Engineer: The target is a Bacteroidota sensor of an ECF-type sigma factor, possibly just one domain of it: MKKYCLLIIIFVFSLATATAQENRREVIAAQKVAYFTRQLSLSPQEARLFWPVYDEFTAKRDKIVEQRNTITRNVGKNFRNMSEKELEEAGDELIRLNLQEAELKAEYHNKFKEVLTPSKVVRLYHAENGFKNYLLNQLRSRRENMQANQRRKFQ

The starting design is a 68-residue minibinder: MEFTEKDKEIISMLSEEDAEEYKEVKEILVEKGIEFDVDEYRAVFLSGPDSNYALALFLQEKLADLPD

Computed backbone of the complex, before any changes:
């Protein structure tokens, strides 16, 4: 009976942390939508046409980026134990993945032109370059809030 | 904050701007008790011509891990 109480507590705690993380992912996803909608000045109709295309693009792009990161991480961890043949294969695959991503970008550029004006397509690419800095600012904001809360506690 | 030998190796490979970014990200994550995996960050930074996109994915994941 008492060991089942401990197991229930561990299960409830694990469920609560997973729910909080999923809520934060949803907030971040909403912030991404707001960021791009603002940067592109999307009308409601443009947004309804754009987002399905952009989400399809990024889903495919994310798979390529994950494959590239896996190779790079493996090489970084295992370089001293990799044969010259294995290193050649890794380099070949890295280049193939770069080409695959460039081809994907070219394909979806044509699709973006169907749902956005040319000026908004260029603004999309600028917004993509700036999105990392937007996320860095979100991270900085959380640090500043923490420091402000700590100062308040000691006053 | 003290940086490890792995940190210093990666920092030496980065531009001034990217090095400051690396240091800032690590400092914030460590202060929040989130594990900073130097090998993951290196892989993301060295992901080719789209490293900013890969870093954005990394940051989105880490922001989801940060409690408020």
């Amino acid at each position: 009976m008492k060991k089942y109480c401990l197991l229930i507590i561990i299960f409830v705690f694990s469920l609560a942390t997973a729910t909080a993380q999923e809520n934060r992912r949803e907030v971040i996803a909403a912030q991404k939508v707001a960021y791009f909608t603002r940067q592109l000045s999307l009308s409601p109709q443009e947004a309804r046409l754009f987002w399905p295309v952009y989400d399809e693009f990024t889903a495919k792009r994310d798979k390529i980026v994950e494959q590239r990161n896996t190779i790079t991480r493996n090489v970084g961890k295992n370089f001293r134990n990799m044969s010259e043949k294995e290193l050649e294969e890794a380099g070949d695959e890295l280049i193939r993945l770069n080409l695959q991503e460039a081809e994907l970008k070219a394909e979806y550029h044509n699709k973006f032109k169907e749902v956005l004006t040319p000026s908004k397509v260029v603004r999309l690419y600028h917004a993509e370059n700036g999105f990392k800095n937007y996320l860095l600012n979100q991270l900085r904001s959380r640090r500043e809030n923490m420091q402000a809360n700590q100062r308040r506690k000691f006053q | 904050m003290e940086f490890t030998e792995k940190d210093k190796e990666i920092i030496s490979m980065l531009s001034e701007e990217d090095a400051e970014e690396y240091k800032e990200v690590k400092e914030i994550l460590v202060e929040k008790g989130i594990e900073f995996d130097v090998d993951e960050y290196r892989a993301v930074f060295l992901s080719g011509p789209d490293s900013n996109y890969a870093l954005a994915l990394f940051l989105q994941e880490k922001l989801a891990d940060l409690p408020d």

How does it sit?

Analyst: Binder helix 2 lies along target L136, L139, R140 and R143. Helix 3 reaches target R68, T72 and R73, while helix 4 runs from target R61 and V65 to I28, F131 and L135. All structures and changes in binding here are predictions, not measurements.

Engineer: Binder E31 pairs with target R143 and touches M146, A43 meets target T72 and R73, and A64 meets target R24 and R25. Would you expect E31D+A43S+A64L to destabilise the complex?

Analyst: Yes, it is likely much less stable. S43 keeps its neighbours and L64 adds target I28, but D31 loses the salt bridge. Shorter reach may matter, though no substitution is isolated.

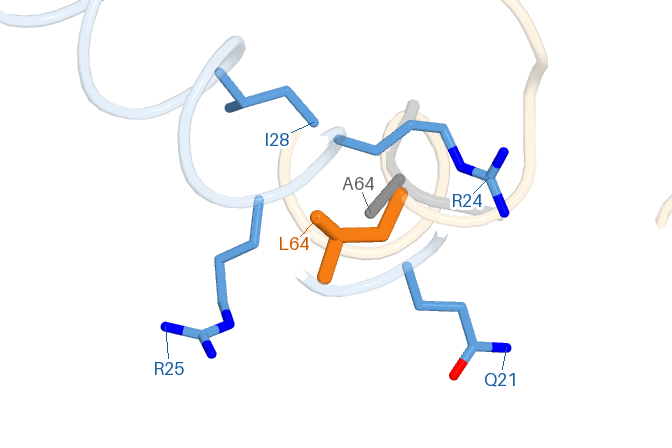
A64L beside target Q21, R24, R25 and I28, with the old side chain gray, the new orange and the target blue. In every panel, a dashed line is a polar contact in that particular model; the text follows the consensus of the predictions, so the two can differ.

Engineer: Binder Y53 lies against target R61 and V65 and hydrogen-bonds to D62. Does A43S+Y53F show enhanced affinity over the running best?

Analyst: No, predicted affinity is greatly diminished. F53 lacks the hydroxyl that bonds to target D62, and S43 trades target T72 and R73 for N69. Either could be responsible.

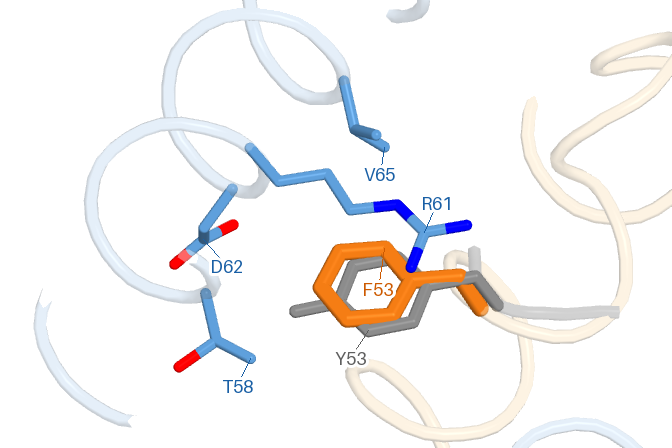
Y53F with target T58, R61, D62 and V65.

Engineer: Binder V44 grazes target N69. Binder L63 nestles among target I28, L135, Q138, L139 and R142, its backbone bonding to R142. Tell me if V44Y+L63W compromises binding.

Analyst: Yes, modelled binding is compromised. Y44 leans on target N69, but W63 loses target L135 and R142, perhaps because its ring is too bulky.

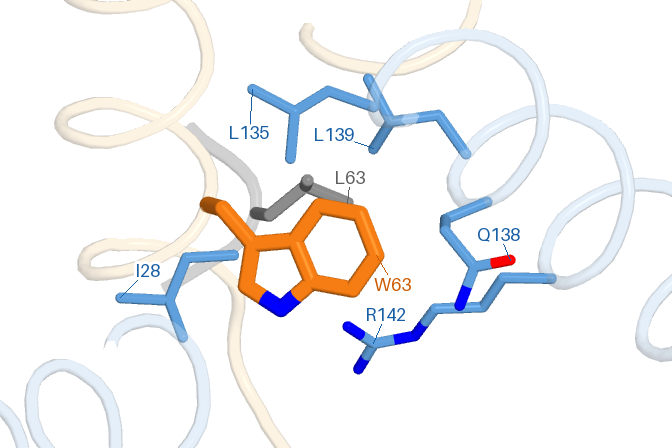
L63W among target I28, L135, Q138, L139 and R142.

Engineer: I'm tempted to drop L63I, at that same site, from the panel. Would that mean missing a better binder?

Analyst: No, drop it; predicted binding declines. I63 keeps target I28, L135 and L139 but loses Q138 and R142. Isoleucine branches nearer the backbone, so shape seems to matter alongside hydrophobicity.

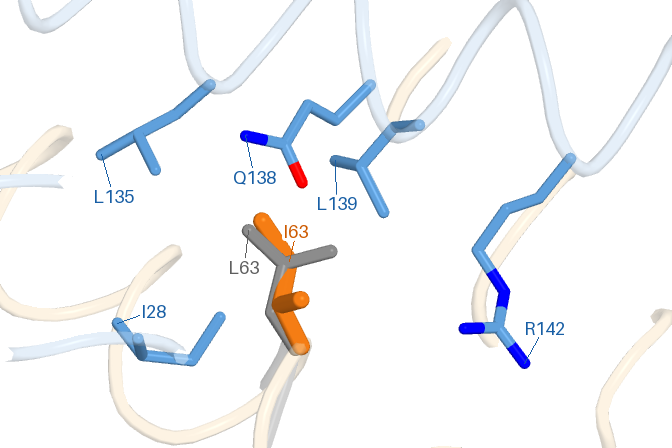
L63I among target I28, L135, Q138, L139 and R142.

Engineer: Binder V25 and I28 both touch target L139, and the latter also meets target R143. Would you expect V25A+I28F to destabilise the complex?

Analyst: Yes, probably severely. The binder shifts, both positions leave target L139, and F28 meets target R143, M146 and Q147. Binder E31 loses its salt bridge. Shrinking one side chain while enlarging its neighbour plausibly unseats the helix.

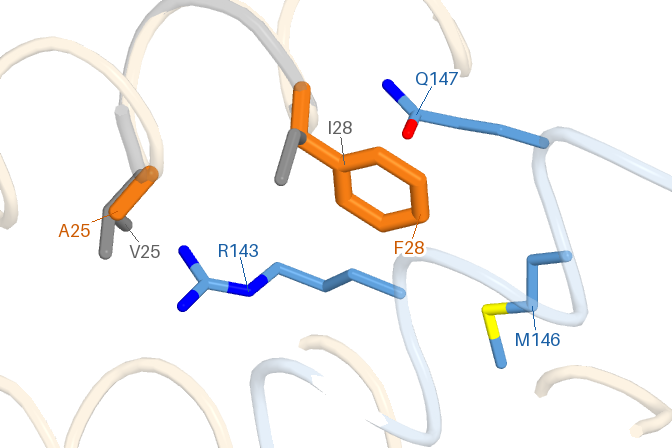
I28F and V25A near target R143, M146 and Q147, with the old binder laid onto the new pose.

Engineer: Does I28E, at that binder position facing target L139 and R143, enhance affinity?

Analyst: No, computed affinity is diminished. E28 touches target R140 instead, and binder E27 loses its salt bridge to R143. Despite nearby arginines, a charge seems a poor cover for the target's leucine.

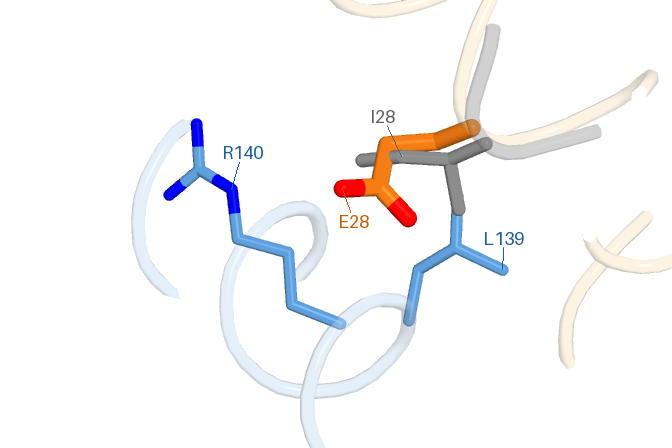
I28E near target L139 and R140, with the old binder laid onto the new pose.

Engineer: Binder V25, I28 and L63 all converge on target L139. Tell me if V25I+I28L+L63K compromises binding.

Analyst: Yes, heavily, in the prediction. I25 moves to target L136 and L28 retains L139. K63 hydrogen-bonds to target Q31 and Q138 but abandons L135 and L139, a plausible cost that this combination can't isolate.

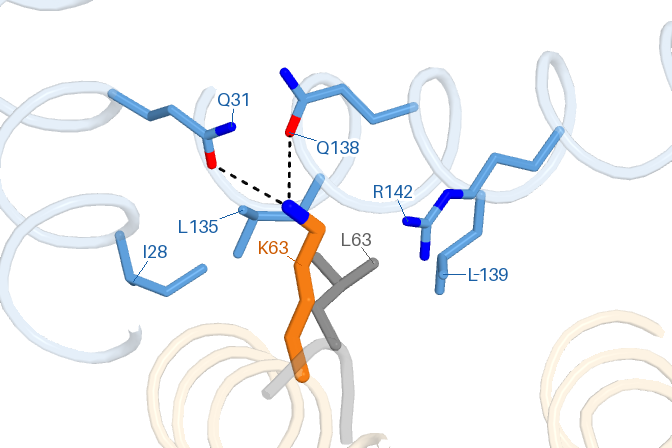
L63K with target I28, Q31, L135, Q138, L139 and R142.

Engineer: Binder E24 pairs with target R140, P49 skims target N98, and Y53 bonds to target D62. Would dropping E24S+P49S+Y53R mean missing a better binder?

Analyst: No, it is predicted to be far worse, and has no reliable placement from which to read contacts. Removing an acid and putting arginine beside target R61 could both hurt.

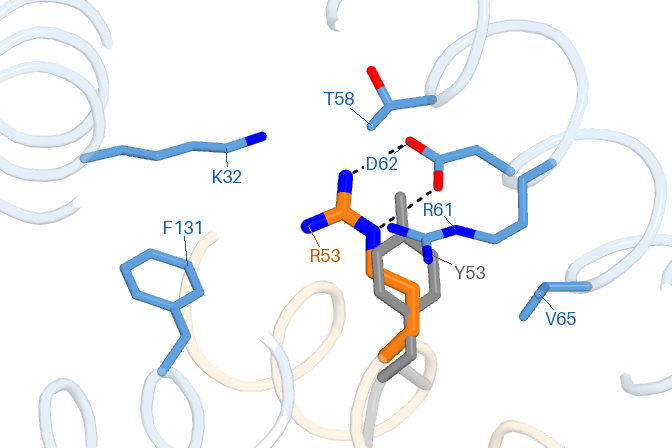
Y53R with target K32, T58, R61, D62, V65 and F131.

Engineer: Would L63K alone, replacing the leucine against target L135 and L139, destabilise the complex?

Analyst: Yes, a large loss is predicted. K63 again bonds to target Q31 and Q138 and leaves both leucines. Those hydrogen bonds apparently can't repay the lost packing, and this substitution could suffice to explain the earlier triple.

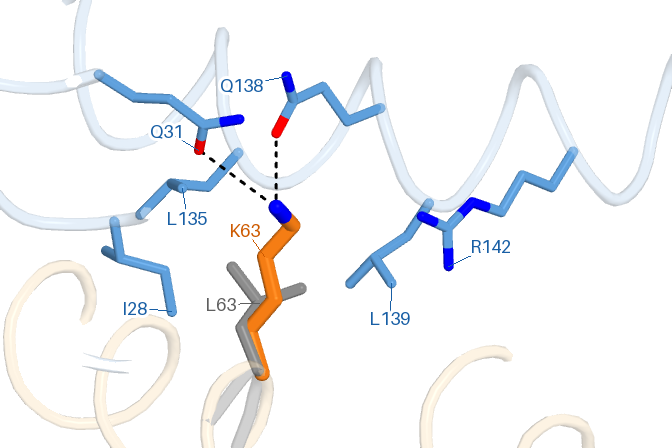
L63K with target I28, Q31, L135, Q138, L139 and R142.

Engineer: Binder E24 pairs with target R140, and binder I28 contacts target L139 and R143. Does E24L+I28F enhance affinity?

Analyst: No, modelled affinity falls. L24 spreads over target L136, L139, R140 and R143, and F28 meets L139 and R142. But the salt bridge goes, and binder Q60 and L63 lose target L135, which may outweigh the new packing.

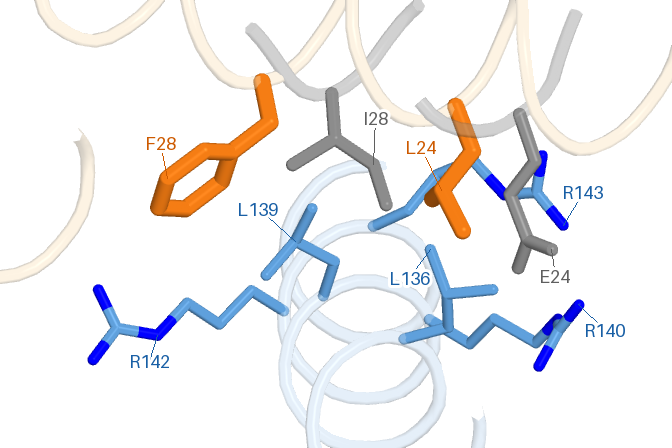
E24L and I28F with target L136, L139, R140, R142 and R143.

Engineer: Binder V25 touches target L139, and Q60 lies against target I28, F131 and L135. Tell me if V25I+Q60M compromises binding.

Analyst: It doesn't; it strengthens predicted binding and becomes the running best. I25 spans target L136 and L139, M60 keeps glutamine's neighbours, and binder A56 gains target F131. Both substitutions add nonpolar surface against hydrophobic residues, so either or both may help.

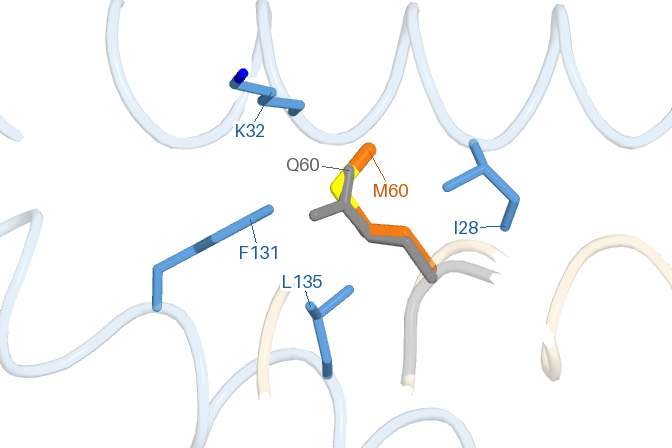
Q60M with target I28, K32, F131 and L135.

Engineer: Binder E27 pairs with target R143, binder I28 covers target L139, and A43 meets target T72 and R73. Would dropping E27D+I28P+A43K lose a better binder?

Analyst: No, predicted binding declines sharply, and the binder's position is uncertain. Proline may disrupt helix 2, while lysine could repel target R73.

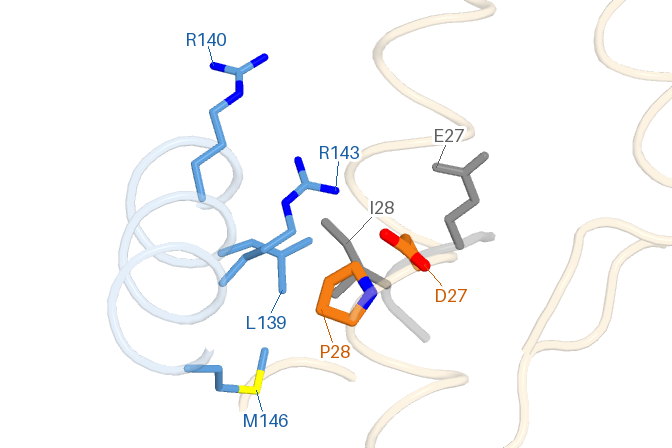
I28P and E27D with target L139, R140, R143 and M146.

Engineer: Binder E31 pairs with target R143, V44 brushes target N69, and L63 sits by target L135 and L139. Would you expect E31W+V44Q+L63E to destabilise the complex?

Analyst: Yes, likely by a lot. No dependable pose emerges, so I can only suspect the removed salt bridge and the charge placed among leucines.

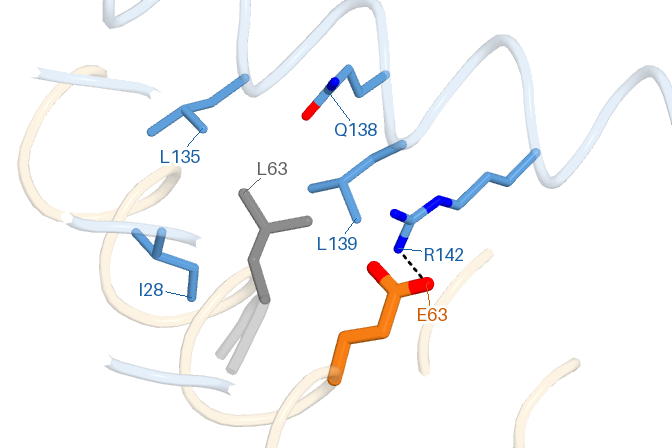
L63E with target I28, L135, Q138, L139 and R142.

Engineer: Binder G48, in a loop, just reaches target R68 and N98, while Y53 bonds to target D62. Does G48L+Y53D enhance affinity?

Analyst: No, computed affinity is far lower. The binder repositions: L48 meets target R25, D53 pairs with target K32, and binder D39 and A43 lose their contacts. The loop may need glycine's flexibility, or aspartate may suit target D62 poorly.

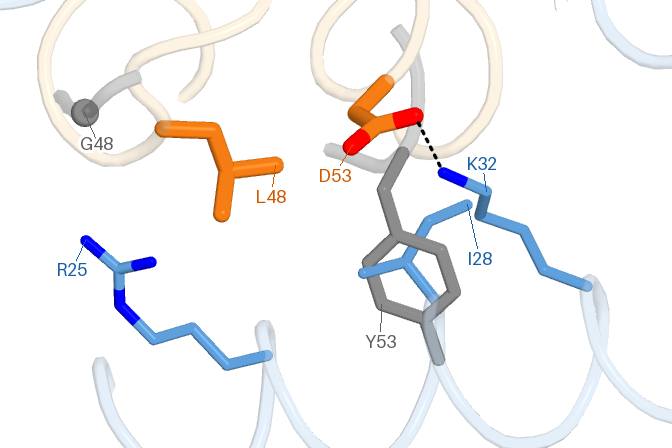
Y53D and G48L near target R25, I28 and K32, with the old binder laid onto the new pose.

Engineer: Binder K32 rests on target M146. Tell me if K32M compromises binding.

Analyst: It doesn't; predicted binding strengthens, making this the running best. M32 contacts target R142, R143 and M146, and binder E31 gains a hydrogen bond to target Q147, though L63 loses its backbone bond. Methionine probably packs along the arginines without lysine's repelling charge.

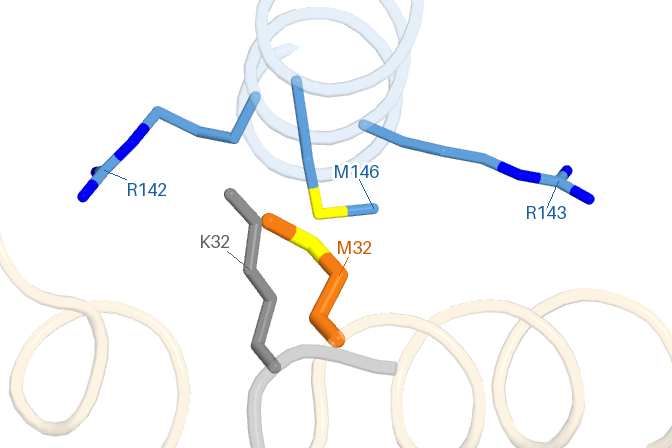
K32M with target R142, R143 and M146.

Engineer: Binder M32 lies along those arginines, Y53 bonds to target D62, and M60 meets target I28, F131 and L135. Would dropping M32N+Y53F+M60E lose a better binder?

Analyst: No, modelled binding declines steeply. N32 bonds to target R142 and the L139 backbone but leaves R143 and M146. F53 loses target D62, and E60 pairs with target K32 but leaves L135. The new polar contacts seemingly don't cover the combined losses.

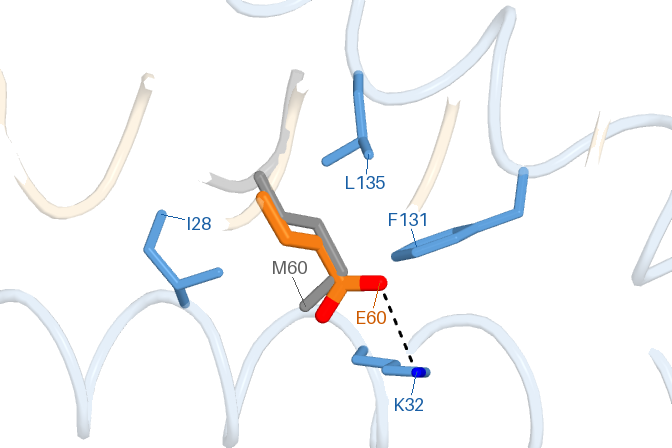
M60E with target I28, K32, F131 and L135.

Engineer: Binder V38 has no lasting target contact. D50 pairs with target R61 and K105 but sits near E101, and D65 bonds to target Q21. Would you expect V38E+D50M+D65E to destabilise the complex?

Analyst: No, it is likely stabilised, and becomes the running best. M50 packs against target I64, V65, R68 and E101, and binder L46 gains a backbone bond to R68. E38 stays clear, and E65 only grazes target Q21 and R24. Added packing and relieved repulsion at 50 are plausible causes, though not isolated.

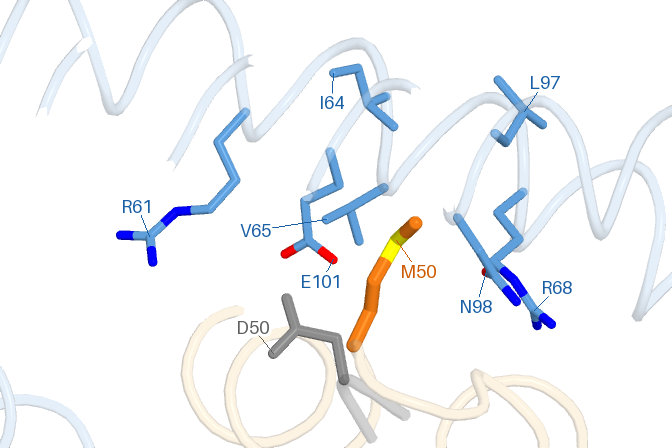
D50M with target R61, I64, V65, R68, L97, N98 and E101.

Engineer: Binder Y53 contacts target R61, D62 and V65, while A54 skims target V65 and N69. Does Y53M+A54W enhance affinity?

Analyst: No, predicted affinity is much diminished. W54 presses against target V65 and N69, but M53 retains only R61, and binder L46 loses its backbone bond. Losing tyrosine or crowding by tryptophan could explain it.

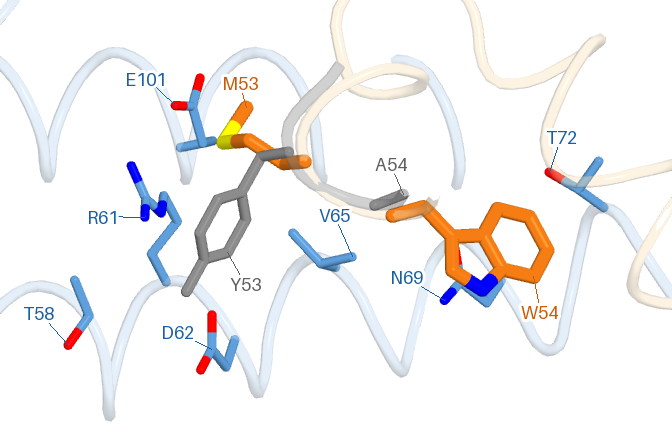
Y53M and A54W with target T58, R61, D62, V65, N69, T72 and E101.

Engineer: Binder I34, in a loop, lightly touches target L139. Tell me if I34V compromises binding.

Analyst: No, predicted binding is intact, about the same, so the running best stands. V34 makes no consistent contact, while binder L29 picks up target L139. Position 34 seems peripheral.

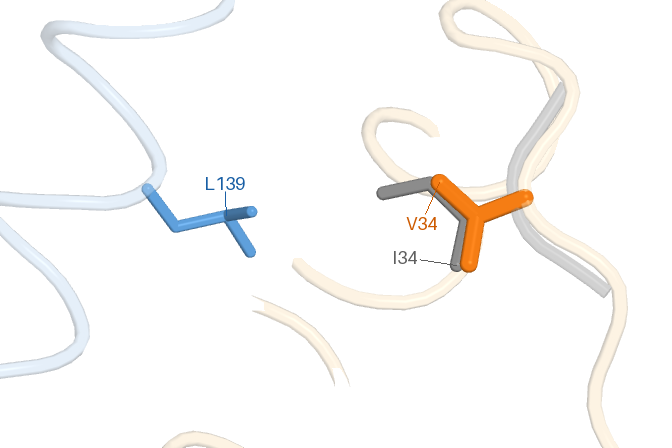
I34V near target L139.

Engineer: Which design comes out best overall?

Analyst: The one carrying V25I+K32M+V38E+D50M+Q60M+D65E, with a confidently modelled interface and far better predicted binding than the start: MEFTEKDKEIISMLSEEDAEEYKEIKEILVEMGIEFDEDEYRAVFLSGPMSNYALALFLMEKLAELPD

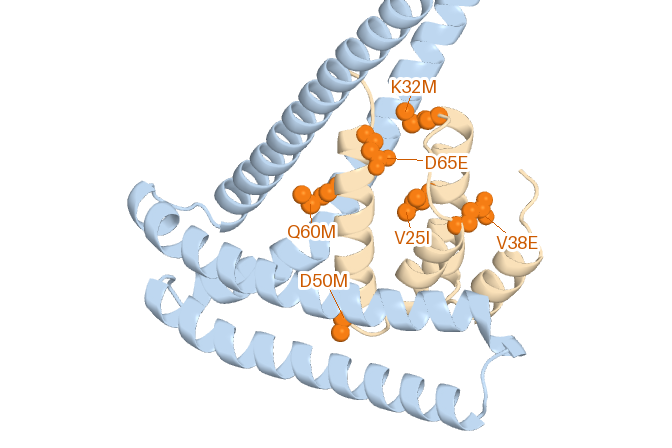
The final complex, with the target pale blue, the binder pale orange and side chains differing from the start as orange spheres.

Engineer: What does this target want from a binder?

Analyst: The predictions favor well-fitting nonpolar side chains on its hydrophobic surface: leucine at binder 63 against target L135 and L139, isoleucine at binder 28 against L139, and methionine at 32 beside target R142, R143 and M146. Isoleucine at binder 25 and methionines at 50 and 60 also belong, though their gains come in combinations.

Around that core, they favor retaining binder E24 and E31 opposite target R140 and R143, and Y53 bonded to target D62. Every variant altering those fares worse, although each carries other substitutions too. They disfavor charges at binder 28 and 63, a differently shaped side chain at 63, and giving up hydrophobic packing to gain a hydrogen bond.